The target was a glutaredoxin family protein from Mammaliicoccus.

Target sequence: MKNVIIYTQDQCPPCQFVKQYFDQNEIDYTEKNIKNSKFKSELIDLDSFSTPTVLIDDKVFYQVDIESFNKALGITQ

Starting nanobody, numbered sequentially along the chain: EVQLVESGGRLVRTGGSLRLSCAASGFTFSRALMGWFRQAPGKEREVVAAIKGSGGSATHASFVKGRFTISRDNAKNTVYLQMNSLKPEDTAVYYCAAALYYSRNTGRIVDYWGQGTQVTVSS

The predicted pose of the binder on its target:
Amino acid sequence: MKNVIIYTQDQCPPCQFVKQYFDQNEIDYTEKNIKNSKFKSELIDLDSFSTPTVLIDDKVFYQVDIESFNKALGITQ
Amino acid sequence: EVQLVESGGRLVRTGGSLRLSCAASGFTFSRALMGWFRQAPGKEREVVAAIKGSGGSATHASFVKGRFTISRDNAKNTVYLQMNSLKPEDTAVYYCAAALYYSRNTGRIVDYWGQGTQVTVSS
Repeated sequence: MKNVIIYTQDQCPPCQFVKQYFDQNEIDYTEKNIKNSKFKSELIDLDSFSTPTVLIDDKVFYQVDIESFNKALGITQ
Repeated sequence: EVQLVESGGRLVRTGGSLRLSCAASGFTFSRALMGWFRQAPGKEREVVAAIKGSGGSATHASFVKGRFTISRDNAKNTVYLQMNSLKPEDTAVYYCAAALYYSRNTGRIVDYWGQGTQVTVSS
């Protein structure tokens, strides 16, 4: 079981795309929208200026890369 | 008053190199996430690189893939972008950006923007 976190913001089509990908693959995840200043500070600690930023266990993904997500999640194509 | 002032943008030939600078004032520079964004004509502004002031790592967008390097000099309150192997598709206005902890500007990660500096890469 992987610990999955996605950092998002409002009006973010790539964020919606990644959440839909998680839903379709039945991946449980925690959404952290940076409208909450605590989550914004967490994103700064990850050296990220972008949303979505995805954490899968201890790996940080700064851009949408489905192949890399599949590998980290153990999803075969 | 927070100011981010970019410099160093100019016309260069394909394959050339260029170093951008961003002088910062009005905040605790060493505690800020600093970064570079770019905006090509007709495109949305996109992140190029980021660097944390606490001695943390730098991150770079995949489209620059080893060609650009962000660095910072906390003694001079300056962040740099070294741009090598420039291509025409790198033509854009380059913006310095800052994100601060505990910002009241929630909902967006960037708290302060520079005015931008034009980089033009000719064939």

All structures and binding effects described here were predicted by computation rather than measured.

## Trial 1: Position 108

Introduced into the starting nanobody, the first parent sequence, glycine in place of Arg108 did not alter predicted binding. This CDR3 residue hydrogen-bonded to target Lys40 through its backbone, which glycine could also do. Its neighbours lost hydrogen bonds to target Ile34 and Lys35 and contact with Ser37, at no evident cost. The parent sequence was retained.

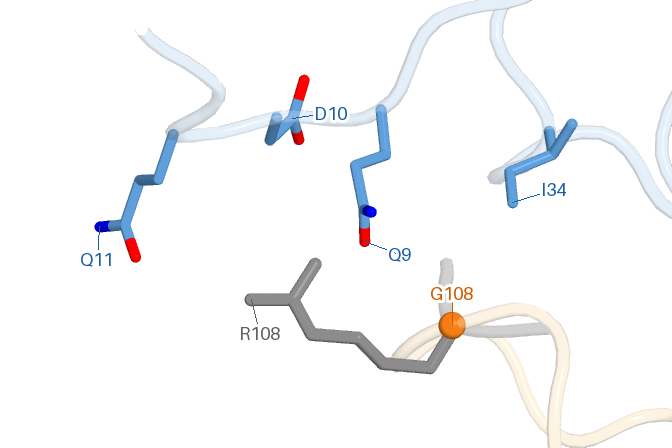
Glycine in place of Arg108 near target Gln9, Asp10, Gln11 and Ile34, with the old residue gray, the new one orange and the target's residues blue. Only one of the repeated predictions is pictured each time, with dashes for its possible hydrogen bonds; the text follows the consensus of the predictions, so the two can differ.

## Trial 2: Position 108

The variant with glutamate in place of Arg108 was predicted to be as good a binder as the parent sequence and was not adopted. The backbone bond to target Lys40 survived the charge reversal. Elsewhere, binder Gly107 gained a hydrogen bond to target Gln9, while framework Ser62 lost its bond to target Gln63.

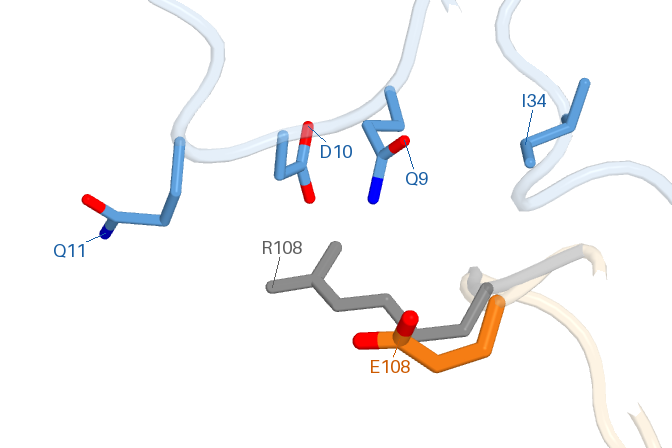
Glutamate in place of Arg108, with target Gln9, Asp10, Gln11 and Ile34.

## Trial 3: Position 59

With arginine in place of Thr59 in CDR2, computed affinity was higher, and this variant became the parent sequence. Like threonine, arginine hydrogen-bonded to the backbone of target Asp47 and lay against Tyr62, while binder Ser62 lost its bond to target Gln63. These contacts did not explain the gain, although a positive charge near the acidic Asp47 may have helped.

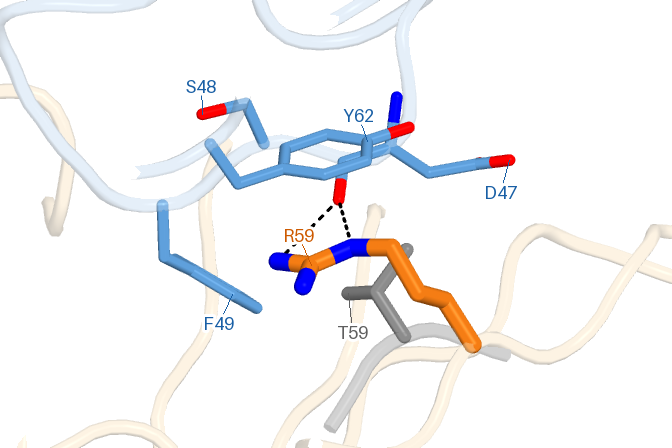
Arginine in place of Thr59, with target Asp47, Ser48, Phe49 and Tyr62.

## Trial 4: Position 108

Predicted binding with tyrosine in place of Arg108 held steady, and the parent sequence stood. The backbone hydrogen bond to target Lys40 again persisted. Tolerance of glycine, glutamate and now an aromatic ring suggested that this position contributed chiefly through its main chain.

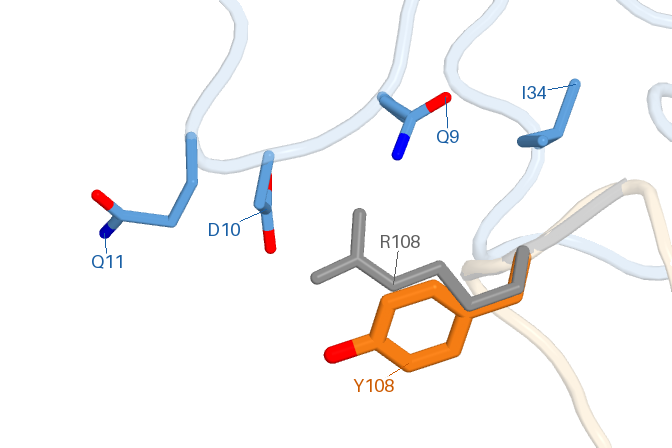
Tyrosine in place of Arg108, with target Gln9, Asp10, Gln11 and Ile34.

## Trial 5: Position 33

Glutamate in place of Leu33 in CDR1 was classed by prediction as strongly affinity-reducing and was discarded. Leucine had rested against target Ile44, Asp47 and Phe49, whereas the variant could not be placed reliably on the target. A carboxylate was probably ill suited to a site that combined hydrophobic side chains with another negative charge.

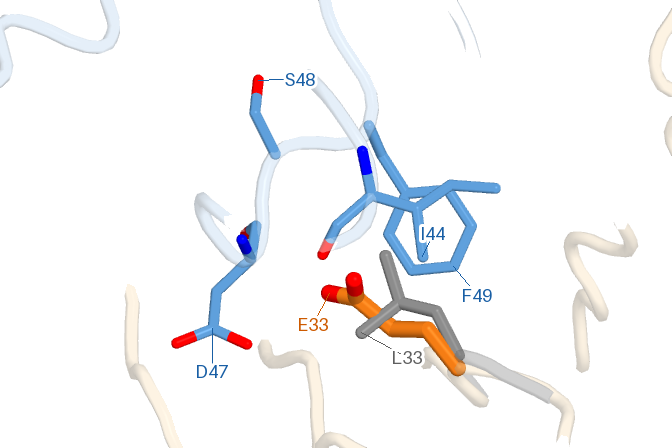
Glutamate in place of Leu33, overlaid on the parent's pose, with target Ile44, Asp47 and Phe49.

## Trial 6: Position 109

Swapped into the parent sequence, methionine in place of Ile109 boosted modelled binding and was carried forward. This CDR3 position kept its packing against target Lys40, Leu43 and Phe49, but exchanged contact with Ile44 for contact with Ile34. The longer, unbranched side chain may have fitted this largely nonpolar surface more comfortably.

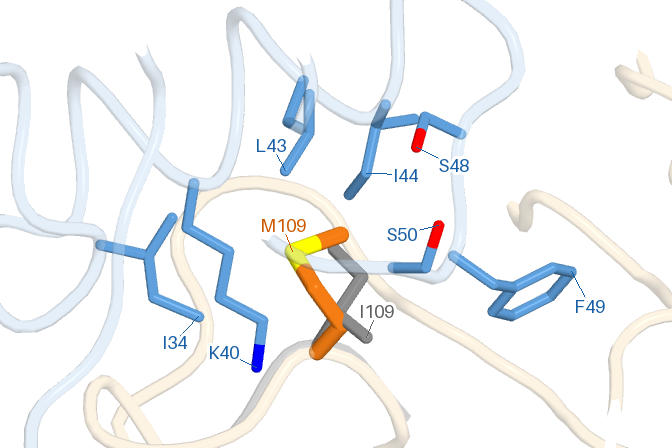
Methionine in place of Ile109, with target Ile34, Lys40, Leu43, Ile44 and Phe49.

## Trial 7: Position 52

Arginine in place of Lys52 in CDR2 gave a better predicted binder, which became the parent sequence. Lysine had formed a salt bridge with target Asp47 and a hydrogen bond to the backbone of Asp45. Arginine preserved these and added packing and a salt bridge with Asp45. Its broad guanidinium group, able to span neighbouring carboxylates, plausibly accounted for the gain.

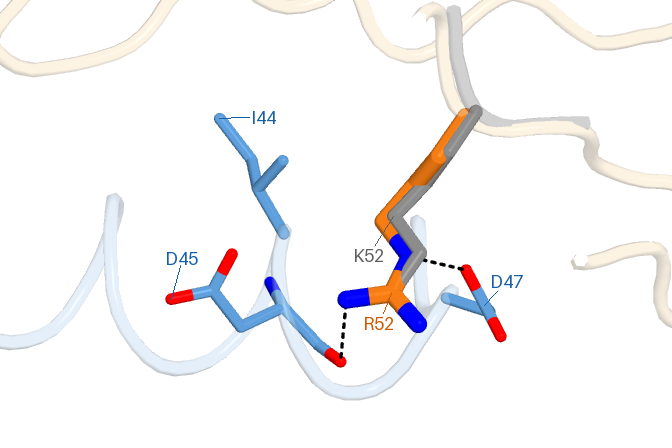
Arginine in place of Lys52, with target Ile44, Asp45 and Asp47.

## Trial 8: Positions 59, 102 and 109

With threonine in place of Arg59, glycine in place of Tyr102 and valine in place of Met109, computed affinity was lower than that of the parent sequence, which was kept. Thr59 only grazed target Asp47 and Tyr62. Gly102, in CDR3, lost the tyrosine's packing against target Lys38 and Ser41 and the backbone bond to Ser41. Val109 still met target Leu43 and Phe49 but no longer reached Ile34 or Lys40. Each smaller residue thinned the interface, so the loss could not be assigned to any one.

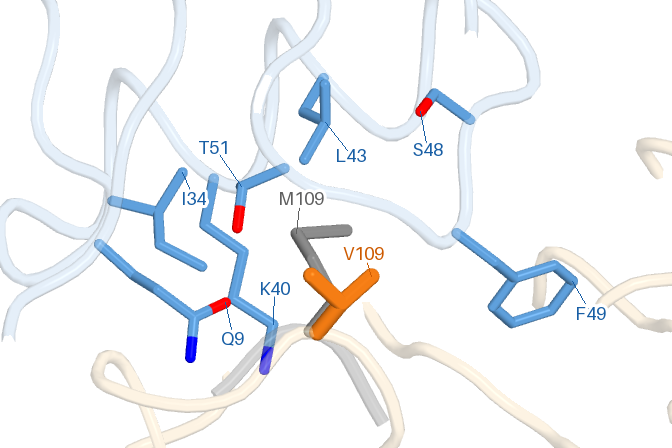
Valine in place of Met109, with target Ile34, Lys40, Leu43 and Phe49.

## Trial 9: Positions 101, 105 and 108

Asparagine in place of Tyr101, tyrosine in place of Asn105 and glutamate in place of Arg108, all in CDR3, were together predicted to be strongly affinity-reducing and were dropped. Tyr101 had covered target Ser41, Ile44 and Asp45 and hydrogen-bonded to Asp45, but asparagine reached only Ser41. Position 105 traded its bond to target Lys40 for bonds to the backbone of Lys35 and Asn36. Binder Tyr102 and Ser103 also lost hydrogen bonds to target Ser41 and Lys40, respectively. Since Glu108 had been tolerated earlier, the other substitutions were the likelier causes.

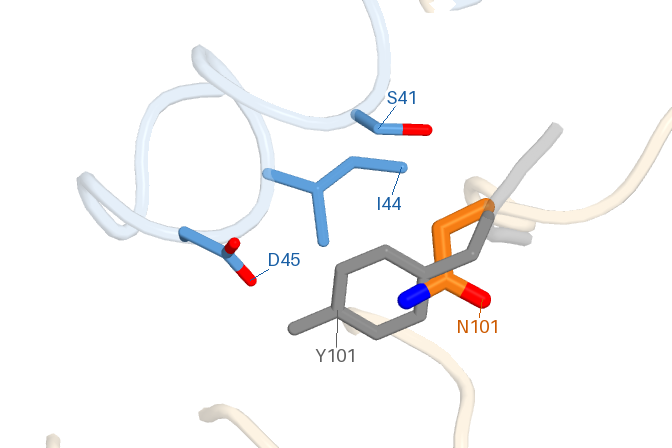
Asparagine in place of Tyr101, with target Ser41, Ile44 and Asp45.

## Trial 10: Positions 33, 59 and 107

The variant with aspartate in place of Leu33, tryptophan in place of Arg59 and lysine in place of Gly107 was classed as a far weaker predicted binder and was set aside. No dependable model of its complex emerged. An acid facing target Ile44, Asp47 and Phe49 was a plausible cause, by analogy with Glu33. However, the effects of replacing Arg59 beside target Tyr62, or the loosely engaged Gly107 in CDR3, could not be separated from it.

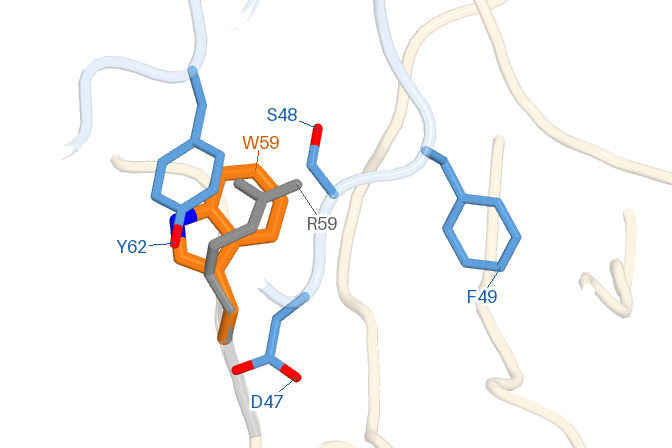
Tryptophan in place of Arg59, overlaid on the parent's pose, with target Asp47, Phe49 and Tyr62.

## Trial 11: Position 35

Introduced into CDR1, alanine in place of Gly35 severely impaired modelled binding and was not kept. Glycine had scarcely reached target Phe49. The added methyl group pressed against that ring, while binder Ala97 lost contact with it. Glycine probably left room that Phe49 needed, so the new contact may have reflected crowding.

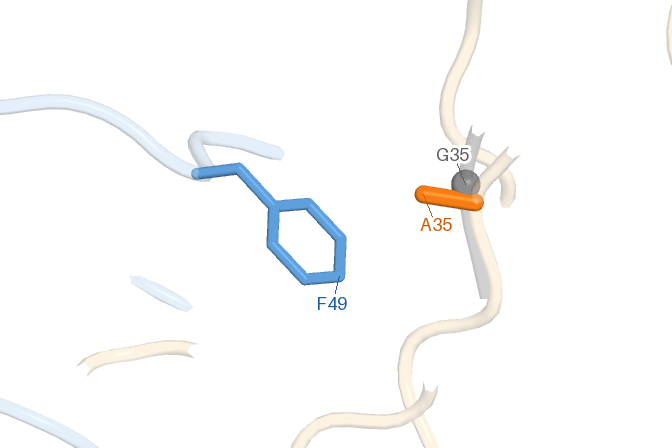
Alanine in place of Gly35, with target Phe49.

## Trial 12: Position 50

Asparagine in place of Ala50 in CDR2 gave a predicted binder about as good as the parent sequence, which remained unchanged. Asparagine stayed against target Phe49 and added a hydrogen bond to the backbone of Asp47. Binder Arg52 and Met109 gained contact with target Ile44, while binder Leu33 lost contact with Asp47. The cost of removing water from a polar amide may have offset the new bond.

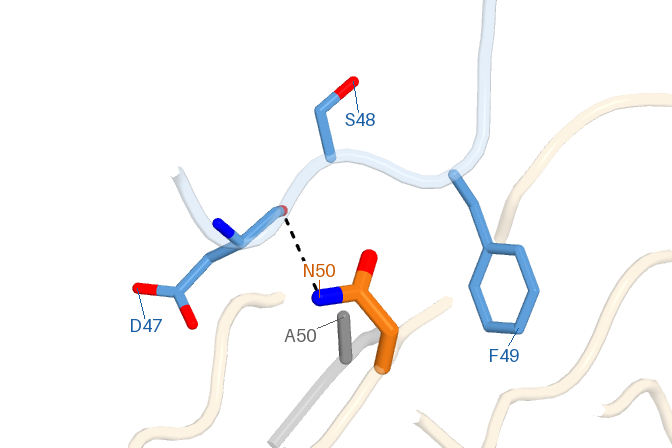
Asparagine in place of Ala50, with target Asp47, Ser48 and Phe49.

## Trial 13: Positions 35, 100 and 109

With tyrosine in place of Gly35, phenylalanine in place of Leu100 and leucine in place of Met109, expected affinity was far lower, and the parent sequence was retained. The variant had no trustworthy bound arrangement from which to read contacts. Given that even alanine was poorly tolerated at position 35, tyrosine may have shut out target Phe49, although the CDR3 substitutions could also have contributed.

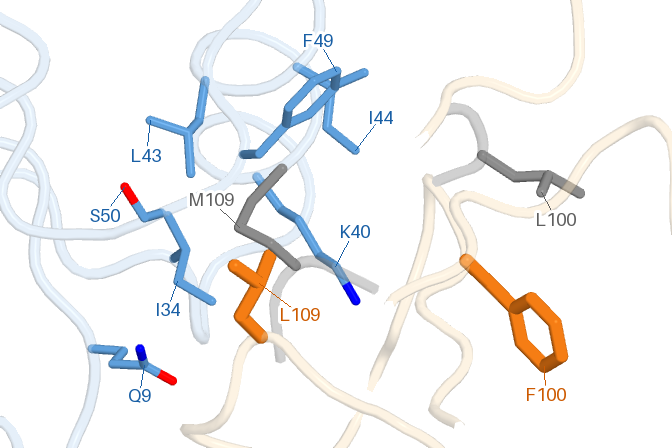
Leucine in place of Met109 and phenylalanine in place of Leu100, with target Ile34, Lys40, Leu43, Ile44 and Phe49.

## Trial 14: Position 100

Modelled binding with isoleucine in place of Leu100 held, and the parent sequence stayed as it was. Either side chain merely brushed target Lys40 and Ile44, consistent with a peripheral position that accepted a conservative exchange.

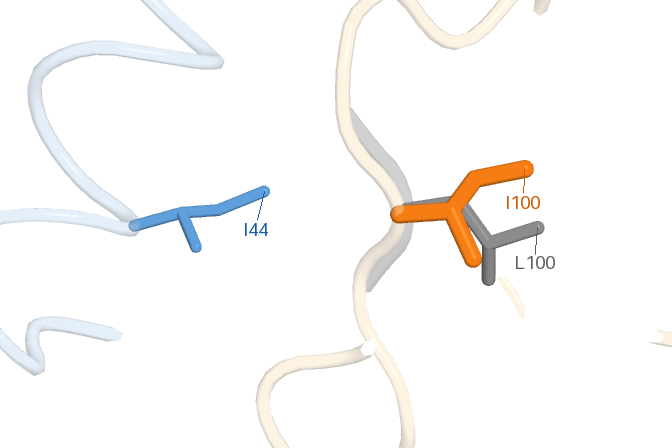
Isoleucine in place of Leu100, with target Ile44.

## Trial 15: Position 101

Arginine in place of Tyr101 was computed to be affinity-neutral and was not adopted. Arginine maintained packing against target Ile44, hydrogen-bonded to Ser41 and replaced the hydrogen bond to Asp45 with a salt bridge. Binder Tyr102, Ser103 and Asn105 lost their bonds to target Ser41 or Lys40, perhaps cancelling the gains. Unlike the asparagine tried earlier, arginine was long enough to reach the same target residues as tyrosine.

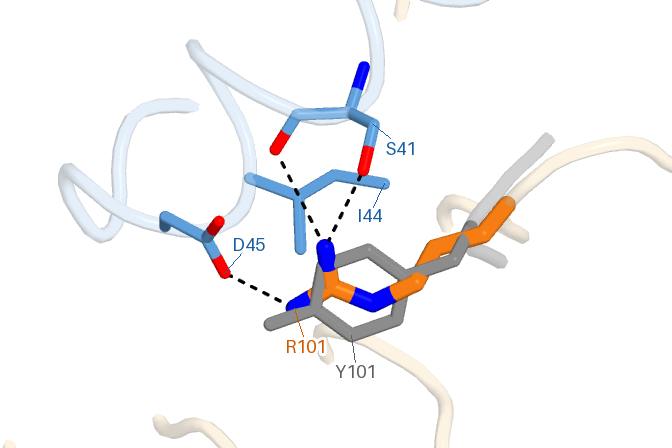
Arginine in place of Tyr101, with target Ser41, Ile44 and Asp45.

## Trial 16: Position 105

Swapped into the parent sequence, aspartate in place of Asn105 left predicted binding about the same and was not carried forward. A salt bridge with target Lys40 replaced the backbone hydrogen bond to it. Binder Thr106 lost contact with target Lys35, while binder Met109 gained contact with target Ile44. The charge pair appeared to be an even exchange.

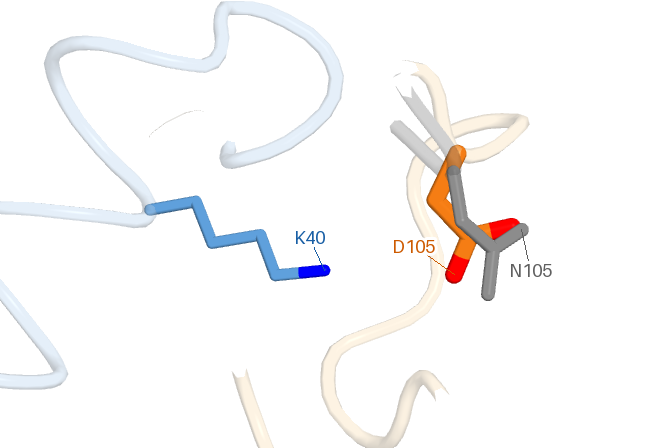
Aspartate in place of Asn105, with target Lys40.

## Trial 17: Position 99

The variant with glycine in place of Ala99 in CDR3 was a far worse predicted binder than the parent sequence and was discarded. Alanine had nestled against target Ile44 and Phe49, and without it the binding arrangement was uncertain. Removing the methyl group may have left a hydrophobic cavity, loosened the loop, or both.

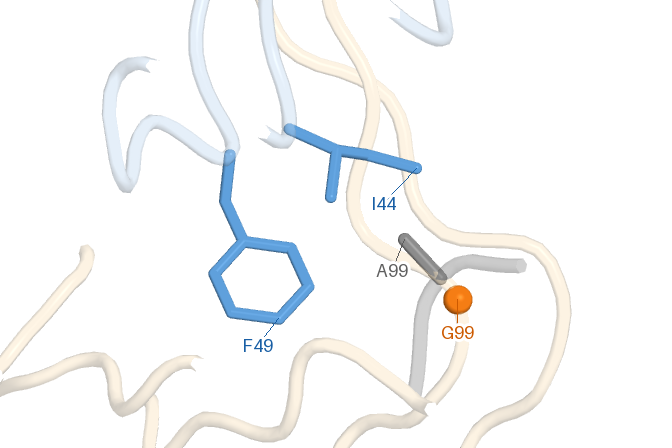
Glycine in place of Ala99, overlaid on the parent's pose, with target Ile44 and Phe49.

## Trial 18: Positions 100, 107 and 108

With isoleucine in place of Leu100, lysine in place of Gly107 and glutamine in place of Arg108, computed affinity was higher than that of the parent sequence, and all were kept. Ile100 and Lys107 made only marginal contact, and Gln108 preserved the backbone bond to target Lys40. Nearby, binder Thr106 gained a hydrogen bond to the backbone of target Lys35, and the backbone of binder Met109 bonded to Lys40, whereas binder Ser103 lost its bond to that lysine. A subtle adjustment of CDR3 may have been responsible. Ile100 had been neutral alone, and no single substitution could be credited.

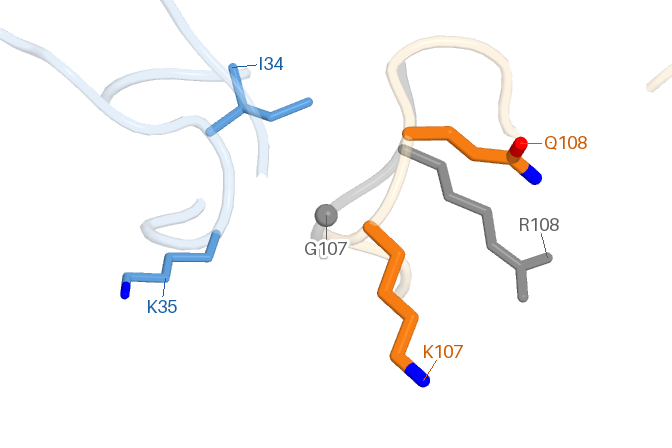
Glutamine in place of Arg108 and lysine in place of Gly107, with target Ile34 and Lys35.

## The resulting design and the target's preferences

The best design overall came from trial 18 and was predicted to bind far better than the starting nanobody. It carried Arg52, Arg59, Ile100, Lys107, Gln108 and Met109.

Final sequence: EVQLVESGGRLVRTGGSLRLSCAASGFTFSRALMGWFRQAPGKEREVVAAIRGSGGSARHASFVKGRFTISRDNAKNTVYLQMNSLKPEDTAVYYCAAAIYYSRNTKQMVDYWGQGTQVTVSS

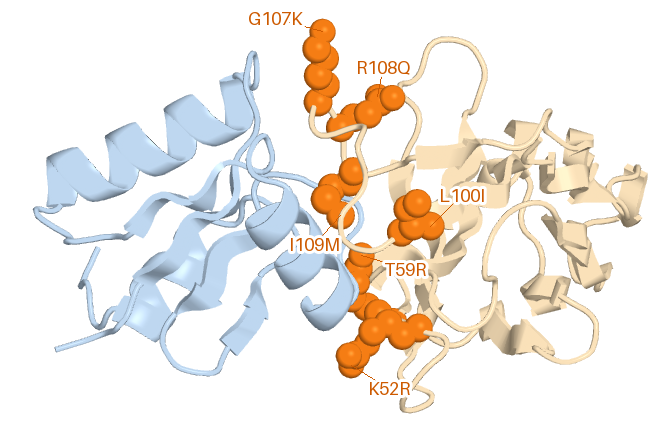
The whole final complex, with the target pale blue, the binder pale orange and side chains that differ from the start as orange spheres.

The predictions favored a closely fitted hydrophobic pocket around target Phe49, lined by binder Leu33, Phe37, Ala50, Ala97, Ala99, Met109 and Val110. Size appeared important there: glycine was preferred to alanine at position 35, alanine to glycine at 99, and methionine to isoleucine at 109, although position 50 accepted asparagine. Beside the pocket, the acidic target residues Asp45 and Asp47 were best met by arginine at binder positions 52 and 59. Position 101 was served equally by tyrosine or arginine, each able to reach target Ile44 and Asp45.

Target Lys40 was held by the CDR3 backbone and a salt bridge from binder Asp111, leaving wide freedom of side chain at position 108 and some at 100 and 105. The predictions argued against an acid at binder position 33, added bulk at 35 and loss of the methyl group at 99. Less directly, because they were tested only in combinations, they also disfavored shorter side chains at 101, 102 and 109.